The target was a NADAR domain-containing protein from Aspergillus.

Target sequence: MAQETLLNNRYLANPNIRVTDSHIYFLRGILSNWHPSPEPFTGERALELCLAQLDTLGIPHPAKDAISTRLVESFSFRRGEQWMMAMKAWLFERDSVPLGESVIDKNSVNELQREMLNIKPFPRAADAQRRGLWESALCRIMRTNSPKSQKMLGRKVPNFRDDLWTKASGAIVVAGCVARAEVDDELKGLYLASGQRVFVEGSRRDRVWGVGLDWKSKEILDKTNWRGSNRLGEAHDDAAGMVRAKTRSSEE

Starting nanobody, numbered sequentially along the chain: EVQLVESGGGLVQPGGSLRLSCAASGRDFDDYYFGWFRQAPGQEREFVALITRLTQTADYSDSAKGRFTISRDNAKNTVYLQMNSLKPEDTGVYFCAARGPNDAEWDYWGQGTQVTVSS

A model of the two together, with the target as the first chain:
Amino acid sequence: MAQETLLNNRYLANPNIRVTDSHIYFLRGILSNWHPSPEPFTGERALELCLAQLDTLGIPHPAKDAISTRLVESFSFRRGEQWMMAMKAWLFERDSVPLGESVIDKNSVNELQREMLNIKPFPRAADAQRRGLWESALCRIMRTNSPKSQKMLGRKVPNFRDDLWTKASGAIVVAGCVARAEVDDELKGLYLASGQRVFVEGSRRDRVWGVGLDWKSKEILDKTNWRGSNRLGEAHDDAAGMVRAKTRSSEE
Amino acid sequence: EVQLVESGGGLVQPGGSLRLSCAASGRDFDDYYFGWFRQAPGQEREFVALITRLTQTADYSDSAKGRFTISRDNAKNTVYLQMNSLKPEDTGVYFCAARGPNDAEWDYWGQGTQVTVSS
């Protein structure tokens, strides 16, 4: 007997989603990894949300006190795509960046972060470590606000292991979605309003993260027609559930 | 509907470890979000850890981060809380809870298992 607060819910009236009793279909807008958050989320929070699961899955990654880990924690992200590609670089680029595994203090990390995000700084030739970092995939991904460029840079991450990425990327994307919802009241509101519905990315061209069908097509309404794994939809399902589980009914 | 039964509590010295288990019975274990909560005498029940259903992504309270690990084994219909580096402040009754994907609240609770951290 759920009275239809859903019929009057402004979050479900969003023109970039298609809502049925059982599903929410999307391609772009706030549910897209390419959508910019109005406020950035931190790498520290997003990494916190996935690091334990990466360890459980046996995914090799830089040490907690490594420079690359501290840099990821210090960065801010406006898009799930940027977060996802930064994490790909963090996992796989490791020894290709001449950083070493040195421990540095927080003020030095903040200064290094500002240096790495400046479009124009050019480390002196004698500072090969800083030059290697500046040219790294991680830092290039963080220096662009274009999700298309972020995706392209992610394809160039050295030492990529598809088997490890397939295992790791689900938890990484969920972490990004949760971190975004914590700083984006519209996404949080949509998650809370979604109810029992399953999120579905209706991309004709993406059979890994989407279902390989256009989100407005009649075919997408029948799951037996789906041609993809819908991994982004599943990530939104988990993120929405986590957000709902942490939100008490009396909180507002 | 799901019924939850916790086990694995006990008395342990500071710095010690315990592994709590939560056996779930009923339908559709895989569809539930699971959490651990704890309650010290005279205190309100507080969140400890949460695990999602699809990717098994976890989140923790500030006091649990780095020391506790929630996990689930869908084949055994069991949720776990590995607790390391235990402190006297961790003393309390630990409850397993379940929440469906559309539930407004944590609707299903176990009876609790006592954890006492004392020298």

All structures and binding effects described here were computed, not measured.

## Variant 1: T57G

Binder Thr57, in CDR2, rested against target Val174 and Met242. Replacing it with glycine reduced predicted binding, and the starting design was retained. The variant could not be placed reliably on the target. Removing the side chain probably sacrificed nonpolar contact and may have loosened the loop.

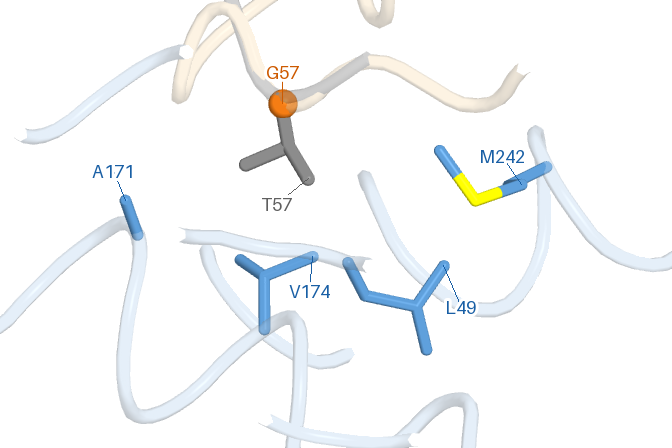
T57G is superimposed on the earlier pose near target Leu49, Val174 and Met242, with the old side chain gray, the new residue orange and target residues blue. Here and below, any dashes link polar atoms that lie close in one sampled model; the description keeps to bonds found in a majority of the models.

## Variant 2: T52S

Binder Thr52, also in CDR2, hydrogen-bonded to target Asp238 and lay against both Asp238 and Met242. The predicted effect of T52S was positive, making this the best design so far. Ser52 preserved the hydrogen bond and the Met242 contact, while binder Asp59 stopped touching Met242. The hydroxyl appeared to be the useful group, and may have fitted more easily without the neighboring methyl.

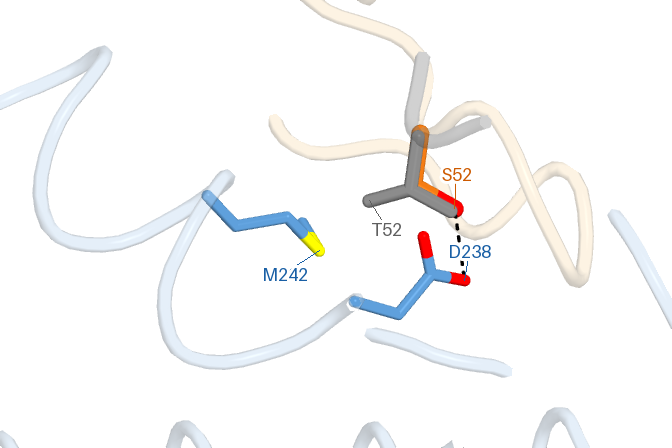
T52S is shown beside target Asp238 and Met242.

## Variant 3: R53H, D59Y, R99Q

In CDR2, the Arg53 backbone hydrogen-bonded to target Asp238, and Asp59 formed salt bridges with target Arg45 and Lys246. Arg99, in CDR3, contacted target Arg244 and Ala245. Substituting all three was predicted to destabilize the complex strongly, and the variant was discarded. No dependable pose emerged. Loss of the salt bridges was a plausible cause, though inseparable from the other changes.

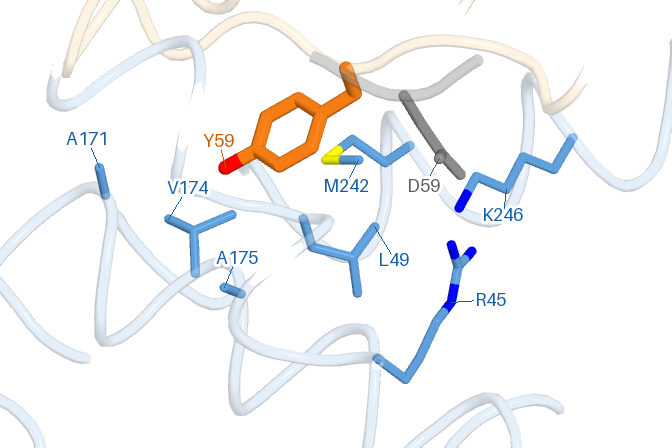
D59Y is shown among target residues including Arg45, Leu49, Met242 and Lys246.

## Variant 4: Y33D, T57D

Tyr33, in CDR1, hydrogen-bonded to target Asp237 and Asp238 and covered Gly241, while binder Thr57 touched target Val174 and Met242. With aspartate at both positions, predicted affinity decreased sharply, and neither substitution was kept. The new contacts were uncertain. Binder Asp33 may have been repelled by the target's aspartates, and burying Asp57 against nonpolar residues would probably have been costly.

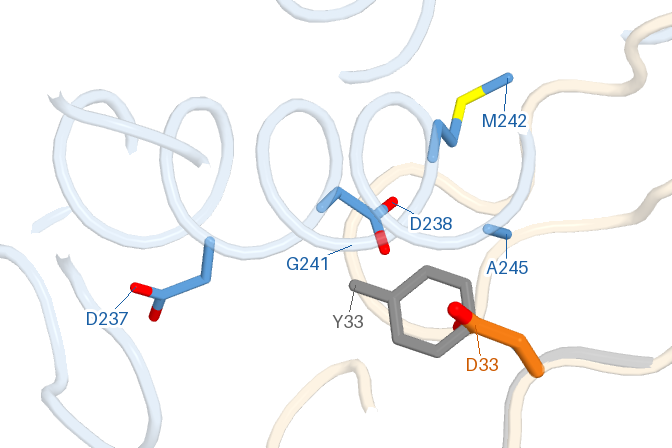
Y33D is overlaid on the earlier pose near target Asp237, Asp238 and Gly241.

## Variant 5: L54D, A104G

Leu54, in CDR2, lay across target Glu234 and Asp238, its backbone hydrogen-bonding to the latter. Ala104, in CDR3, had no consistent target contact. The variant ranked far lower and was dropped. Its placement was unresolved, but a carboxylate beside two acidic target residues was a likely liability. Added flexibility from glycine could also have contributed.

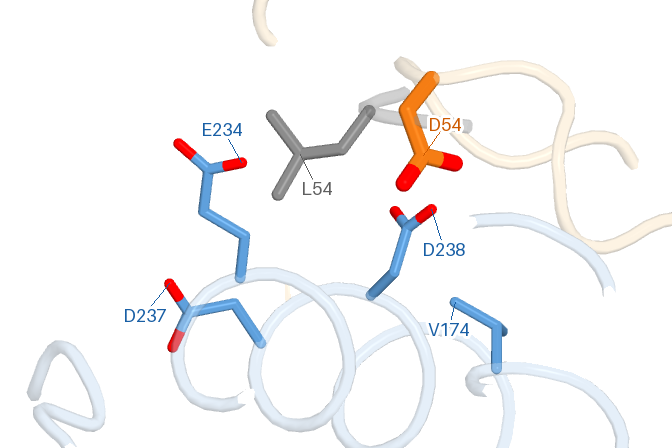
L54D is superimposed on the earlier pose beside target Glu234, Asp237 and Asp238.

## Variant 6: Y33F, T57W, D59M

These substitutions altered binder Tyr33, which hydrogen-bonded to target Asp237 and Asp238; binder Thr57, which touched target Val174 and Met242; and the salt-bridging binder Asp59. Predicted binding was greatly reduced, leaving the T52S design in place. No trustworthy geometry was obtained. Tryptophan may have been too bulky, while the other substitutions removed a hydroxyl and a complementary charge.

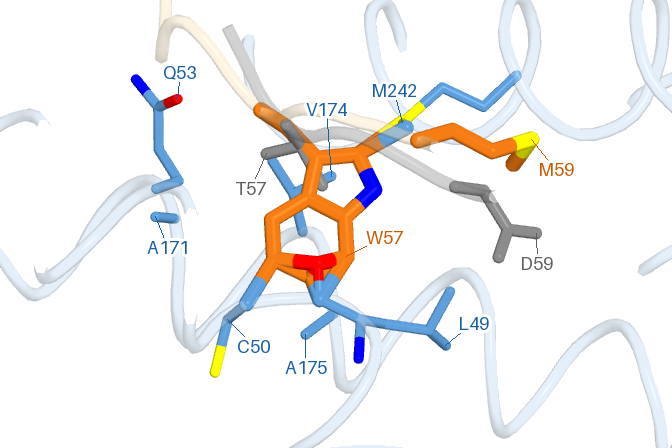
T57W and D59M are shown near target Leu49, Gln53, Val174 and Met242.

## Variant 7: S52H, T57M, D59W

Within CDR2, Ser52 hydrogen-bonded to target Asp238, Thr57 met target Val174 and Met242, and Asp59 paired with target Arg45 and Lys246. Enlarging all three had a strongly negative predicted effect, and the variant was rejected. Its contacts could not be assigned. Crowding against the target helices and loss of the salt bridges were both possible explanations.

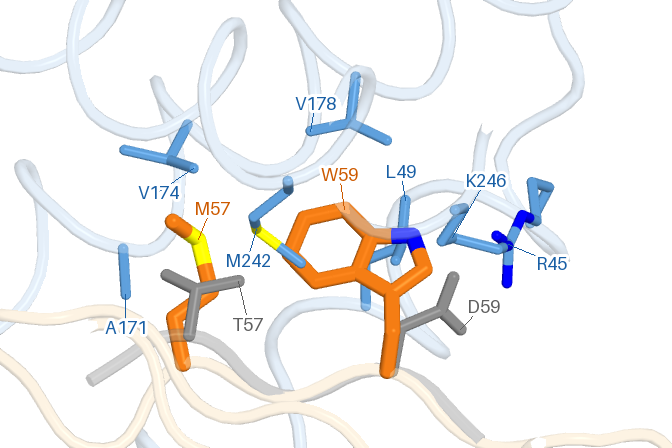
D59W and T57M are overlaid on the earlier pose near target Arg45, Val174, Met242 and Lys246.

## Variant 8: L54V, Q56L

Binder Leu54 contacted target Glu234 and Asp238, whereas Gln56, also in CDR2, only grazed target Gln53 and Asp238. Predicted affinity decreased markedly, and the pair was not retained. The binding orientation was uncertain, and the earlier contacts did not readily explain so large a loss.

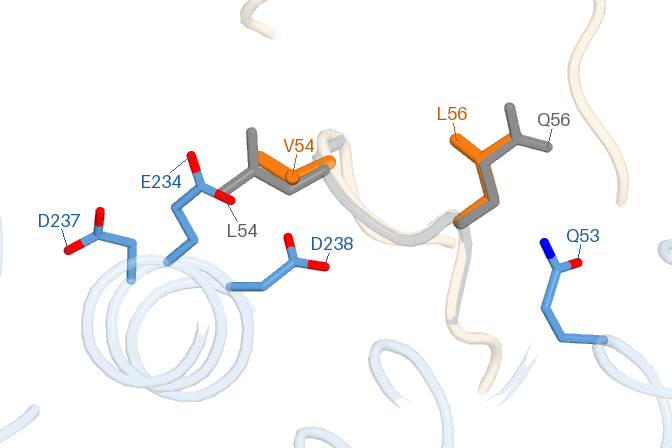
L54V and Q56L are shown with target Gln53, Glu234, Asp237 and Asp238.

## Variant 9: N102Q

Asn102, in CDR3, touched target Gln196 and hydrogen-bonded to its backbone. With the longer glutamine, predicted binding was essentially unchanged, so asparagine was retained. Gln102 still touched Gln196 but lacked the hydrogen bond, suggesting that this bond contributed little.

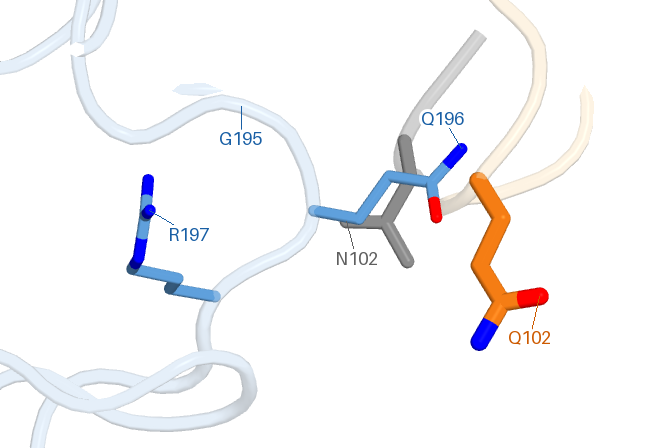
N102Q is shown beside target Gly195, Gln196 and Arg197.

## Variant 10: L50V, R53F, T57S

Leu50, in CDR2, contacted target Met242, Ala245 and Lys246. Binder Arg53 made a backbone hydrogen bond to target Asp238, and binder Thr57 touched target Val174 and Met242. The variant ranked lower and was set aside. Although its pose was unreliable, the smaller side chains at positions 50 and 57 might have weakened packing around Met242. An effect of binder Phe53 could not be excluded.

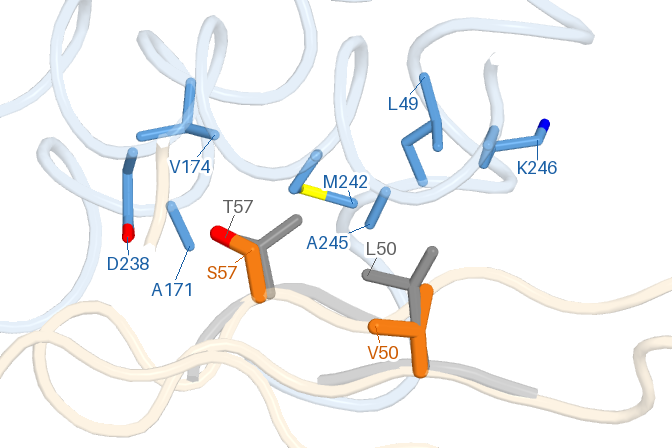
L50V and T57S are superimposed on the earlier pose near target Val174, Met242, Ala245 and Lys246.

## Variant 11: A58E, N102I

Ala58, in CDR2, made marginal contact with target Leu49 and Met242, and binder Asn102 hydrogen-bonded to target Gln196. The substitutions were predicted to destabilize the complex substantially and were not kept. No well-defined arrangement was obtained. Since the Asn102 hydrogen bond had seemed dispensable, a charged glutamate near nonpolar residues was the likelier cause, although isoleucine was not tested alone.

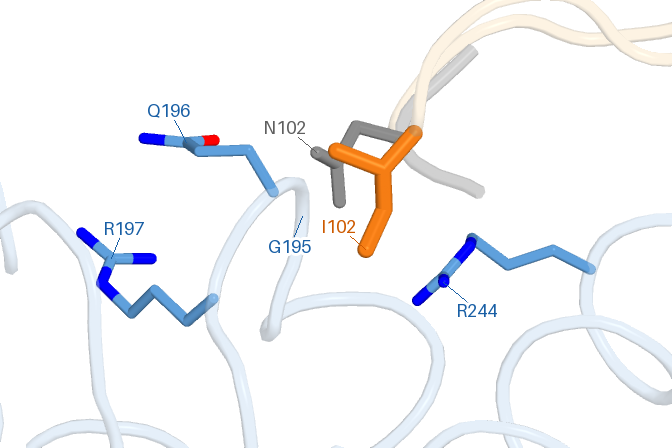
N102I is overlaid on the earlier pose beside target Gly195, Gln196, Arg197 and Arg244.

## Variant 12: N102S

Binder Asn102, hydrogen-bonded to the backbone of target Gln196, was shortened to serine. The variant ranked about the same, and the T52S design remained the best design so far. Ser102 touched Gln196 without the hydrogen bond, again suggesting that the bond was unimportant.

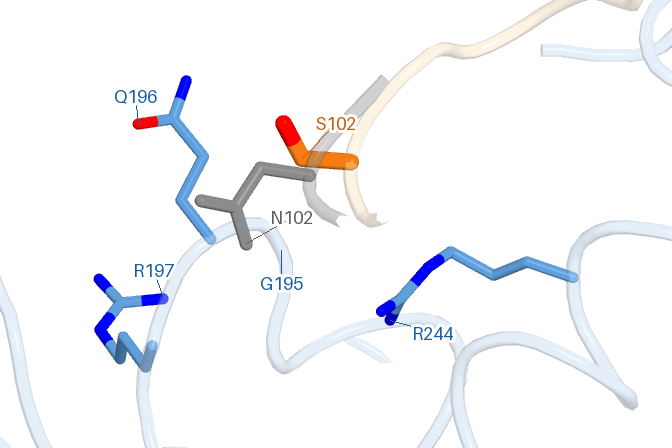
N102S is shown with target Gly195, Gln196, Arg197 and Arg244.

## Variant 13: L54I, N102G

Binder Leu54 lay against target Glu234 and Asp238, and binder Asn102 against target Gln196. With both substitutions, predicted affinity increased greatly, and the variant became the best design so far.

Ile54 maintained the leucine's contacts, whereas Gly102 only brushed target Gly195, Gln196 and Arg244. Binder Thr55 gained contact with target Ala171, and binder Arg99 lost a hydrogen bond to the Arg244 backbone. These modest shifts did not explain the size of the gain. The β-branched isoleucine may have steadied CDR2, or glycine may have relaxed CDR3, but neither was tested alone.

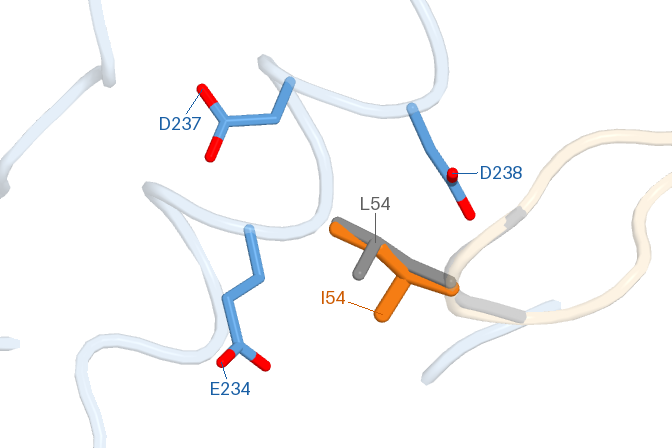
L54I is shown beside target Glu234, Asp237 and Asp238.

## Variant 14: R53P, I54Y

Binder Arg53 and Ile54 both made backbone hydrogen bonds to target Asp238, and Ile54 also touched target Glu234. The predicted effect was strongly negative, and the variant was discarded. Its interface could not be modelled with confidence. Proline lacks a backbone NH and probably disrupted bonding to Asp238, while tyrosine may have been too large.

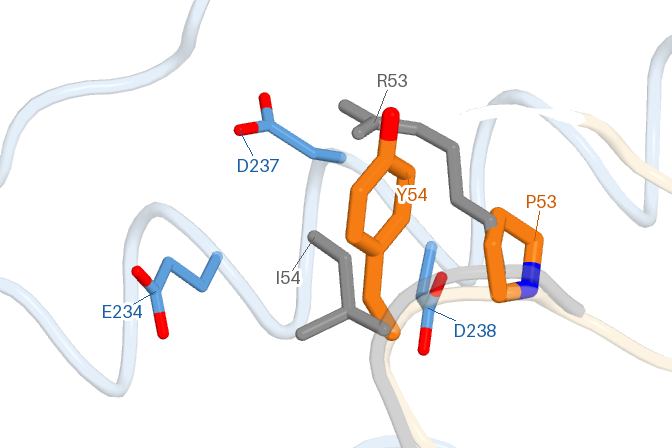
I54Y and R53P are superimposed on the earlier pose near target Glu234, Asp237 and Asp238.

## Variant 15: Y33F, I54L, A58D

Binder Tyr33 hydrogen-bonded to the backbone of target Asp237. In CDR2, Ile54 contacted target Glu234 and Asp238, and Ala58 grazed target Leu49 and Met242. Predicted binding was reduced, and none of the substitutions was retained.

Phe33 lay against target Asp238, Gly241 and Met242 but lacked the hydrogen bond, and binder Arg53 lost its backbone bond to Asp238. Leu54 kept the isoleucine's contacts, and Asp58 made only marginal ones. The missing hydrogen bonds may have mattered, as may the return to leucine or the added charge.

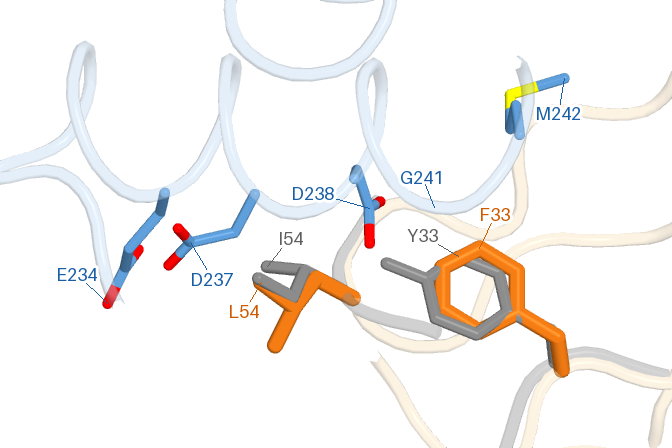
Y33F and I54L are shown with target Glu234, Asp237, Asp238, Gly241 and Met242.

## Variant 16: T55Y, T57A, P101F

Thr55, in CDR2, hydrogen-bonded to target Gln53 and Asp238 and touched Gly170, Ala171 and Val174. Binder Thr57 contacted target Leu49, Val174 and Met242, while Pro101, in CDR3, had no persistent contact. Predicted binding was greatly improved, and all three substitutions were kept.

Tyr55 lay against target Gly170, Val174, Glu234 and Ala235 and hydrogen-bonded to Arg231 and Glu234. Of the threonine's hydrogen bonds, it retained only the backbone bond to Asp238. Ala57 still touched target Val174 and Met242, and Phe101 reached target Gln196, Arg197 and Asp237. Binder Gln56 gained a hydrogen bond to target Gln53, and another joined the backbones of binder Ala58 and target Leu49. The aromatic rings probably enlarged the interface, while alanine may have let CDR2 settle closer and, unlike glycine, still offered a methyl group. Their separate contributions were not established.

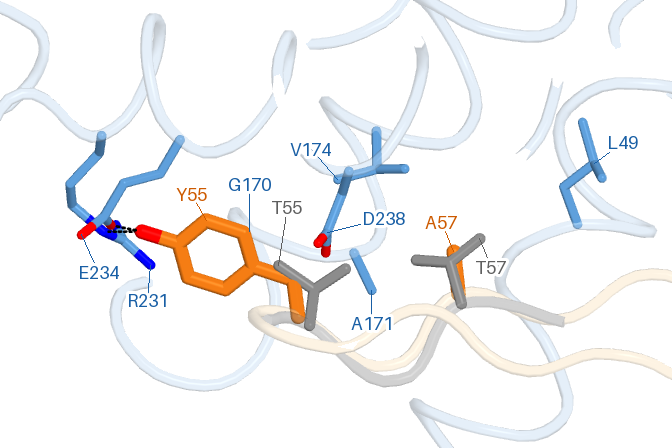
T55Y and T57A are shown among target residues including Leu49, Val174, Arg231, Glu234 and Asp238.

## Final design and target preferences

Variant 16 was the best overall and ranked far higher than the starting nanobody. It carried T52S, L54I, T55Y, T57A, P101F and N102G.

Final sequence: EVQLVESGGGLVQPGGSLRLSCAASGRDFDDYYFGWFRQAPGQEREFVALISRIYQAADYSDSAKGRFTISRDNAKNTVYLQMNSLKPEDTGVYFCAARGFGDAEWDYWGQGTQVTVSS

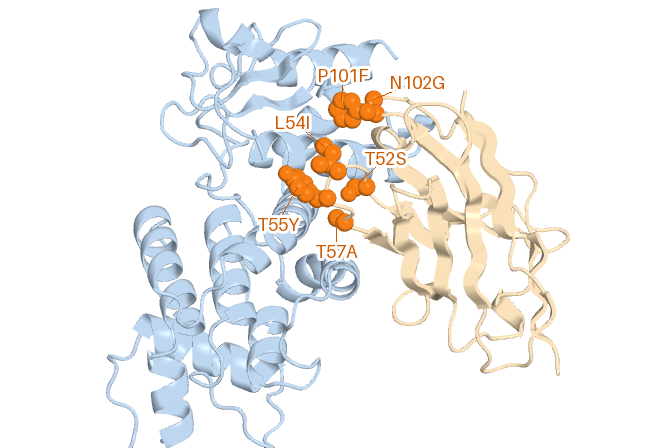
The final complex is shown with the target pale blue, the binder pale orange and side chains differing from the start as orange spheres.

The predictions favored a CDR2 loop gathered around target Asp238, with hydrogen bonds from the Ser52 hydroxyl and the backbone of binder residues 53 to 55. The preferred combination had a branched aliphatic isoleucine at position 54, a hydrogen-bonding aromatic at 55 and small side chains at 57 and 58. In CDR3, it paired an aromatic residue at 101 with glycine at 102. Of these substitutions, only T52S was shown to help by itself.

Around this core, the favored designs kept binder Tyr33 bonded to the target Asp237 backbone and binder Leu50 against target Met242. Complementary charges joined binder Asp59 to target Arg45 and Lys246, and framework Lys65 to target Glu48, while binder Arg99 and Trp106 covered target Ala245.

The predictions disfavored glycine at binder position 57. On the weaker evidence of combined substitutions, they also argued against bulky residues at 52 or 57, proline at 53, acidic residues at 33, 54, 57 or 58, and removal of the Tyr33 hydroxyl or the Asp59 charge.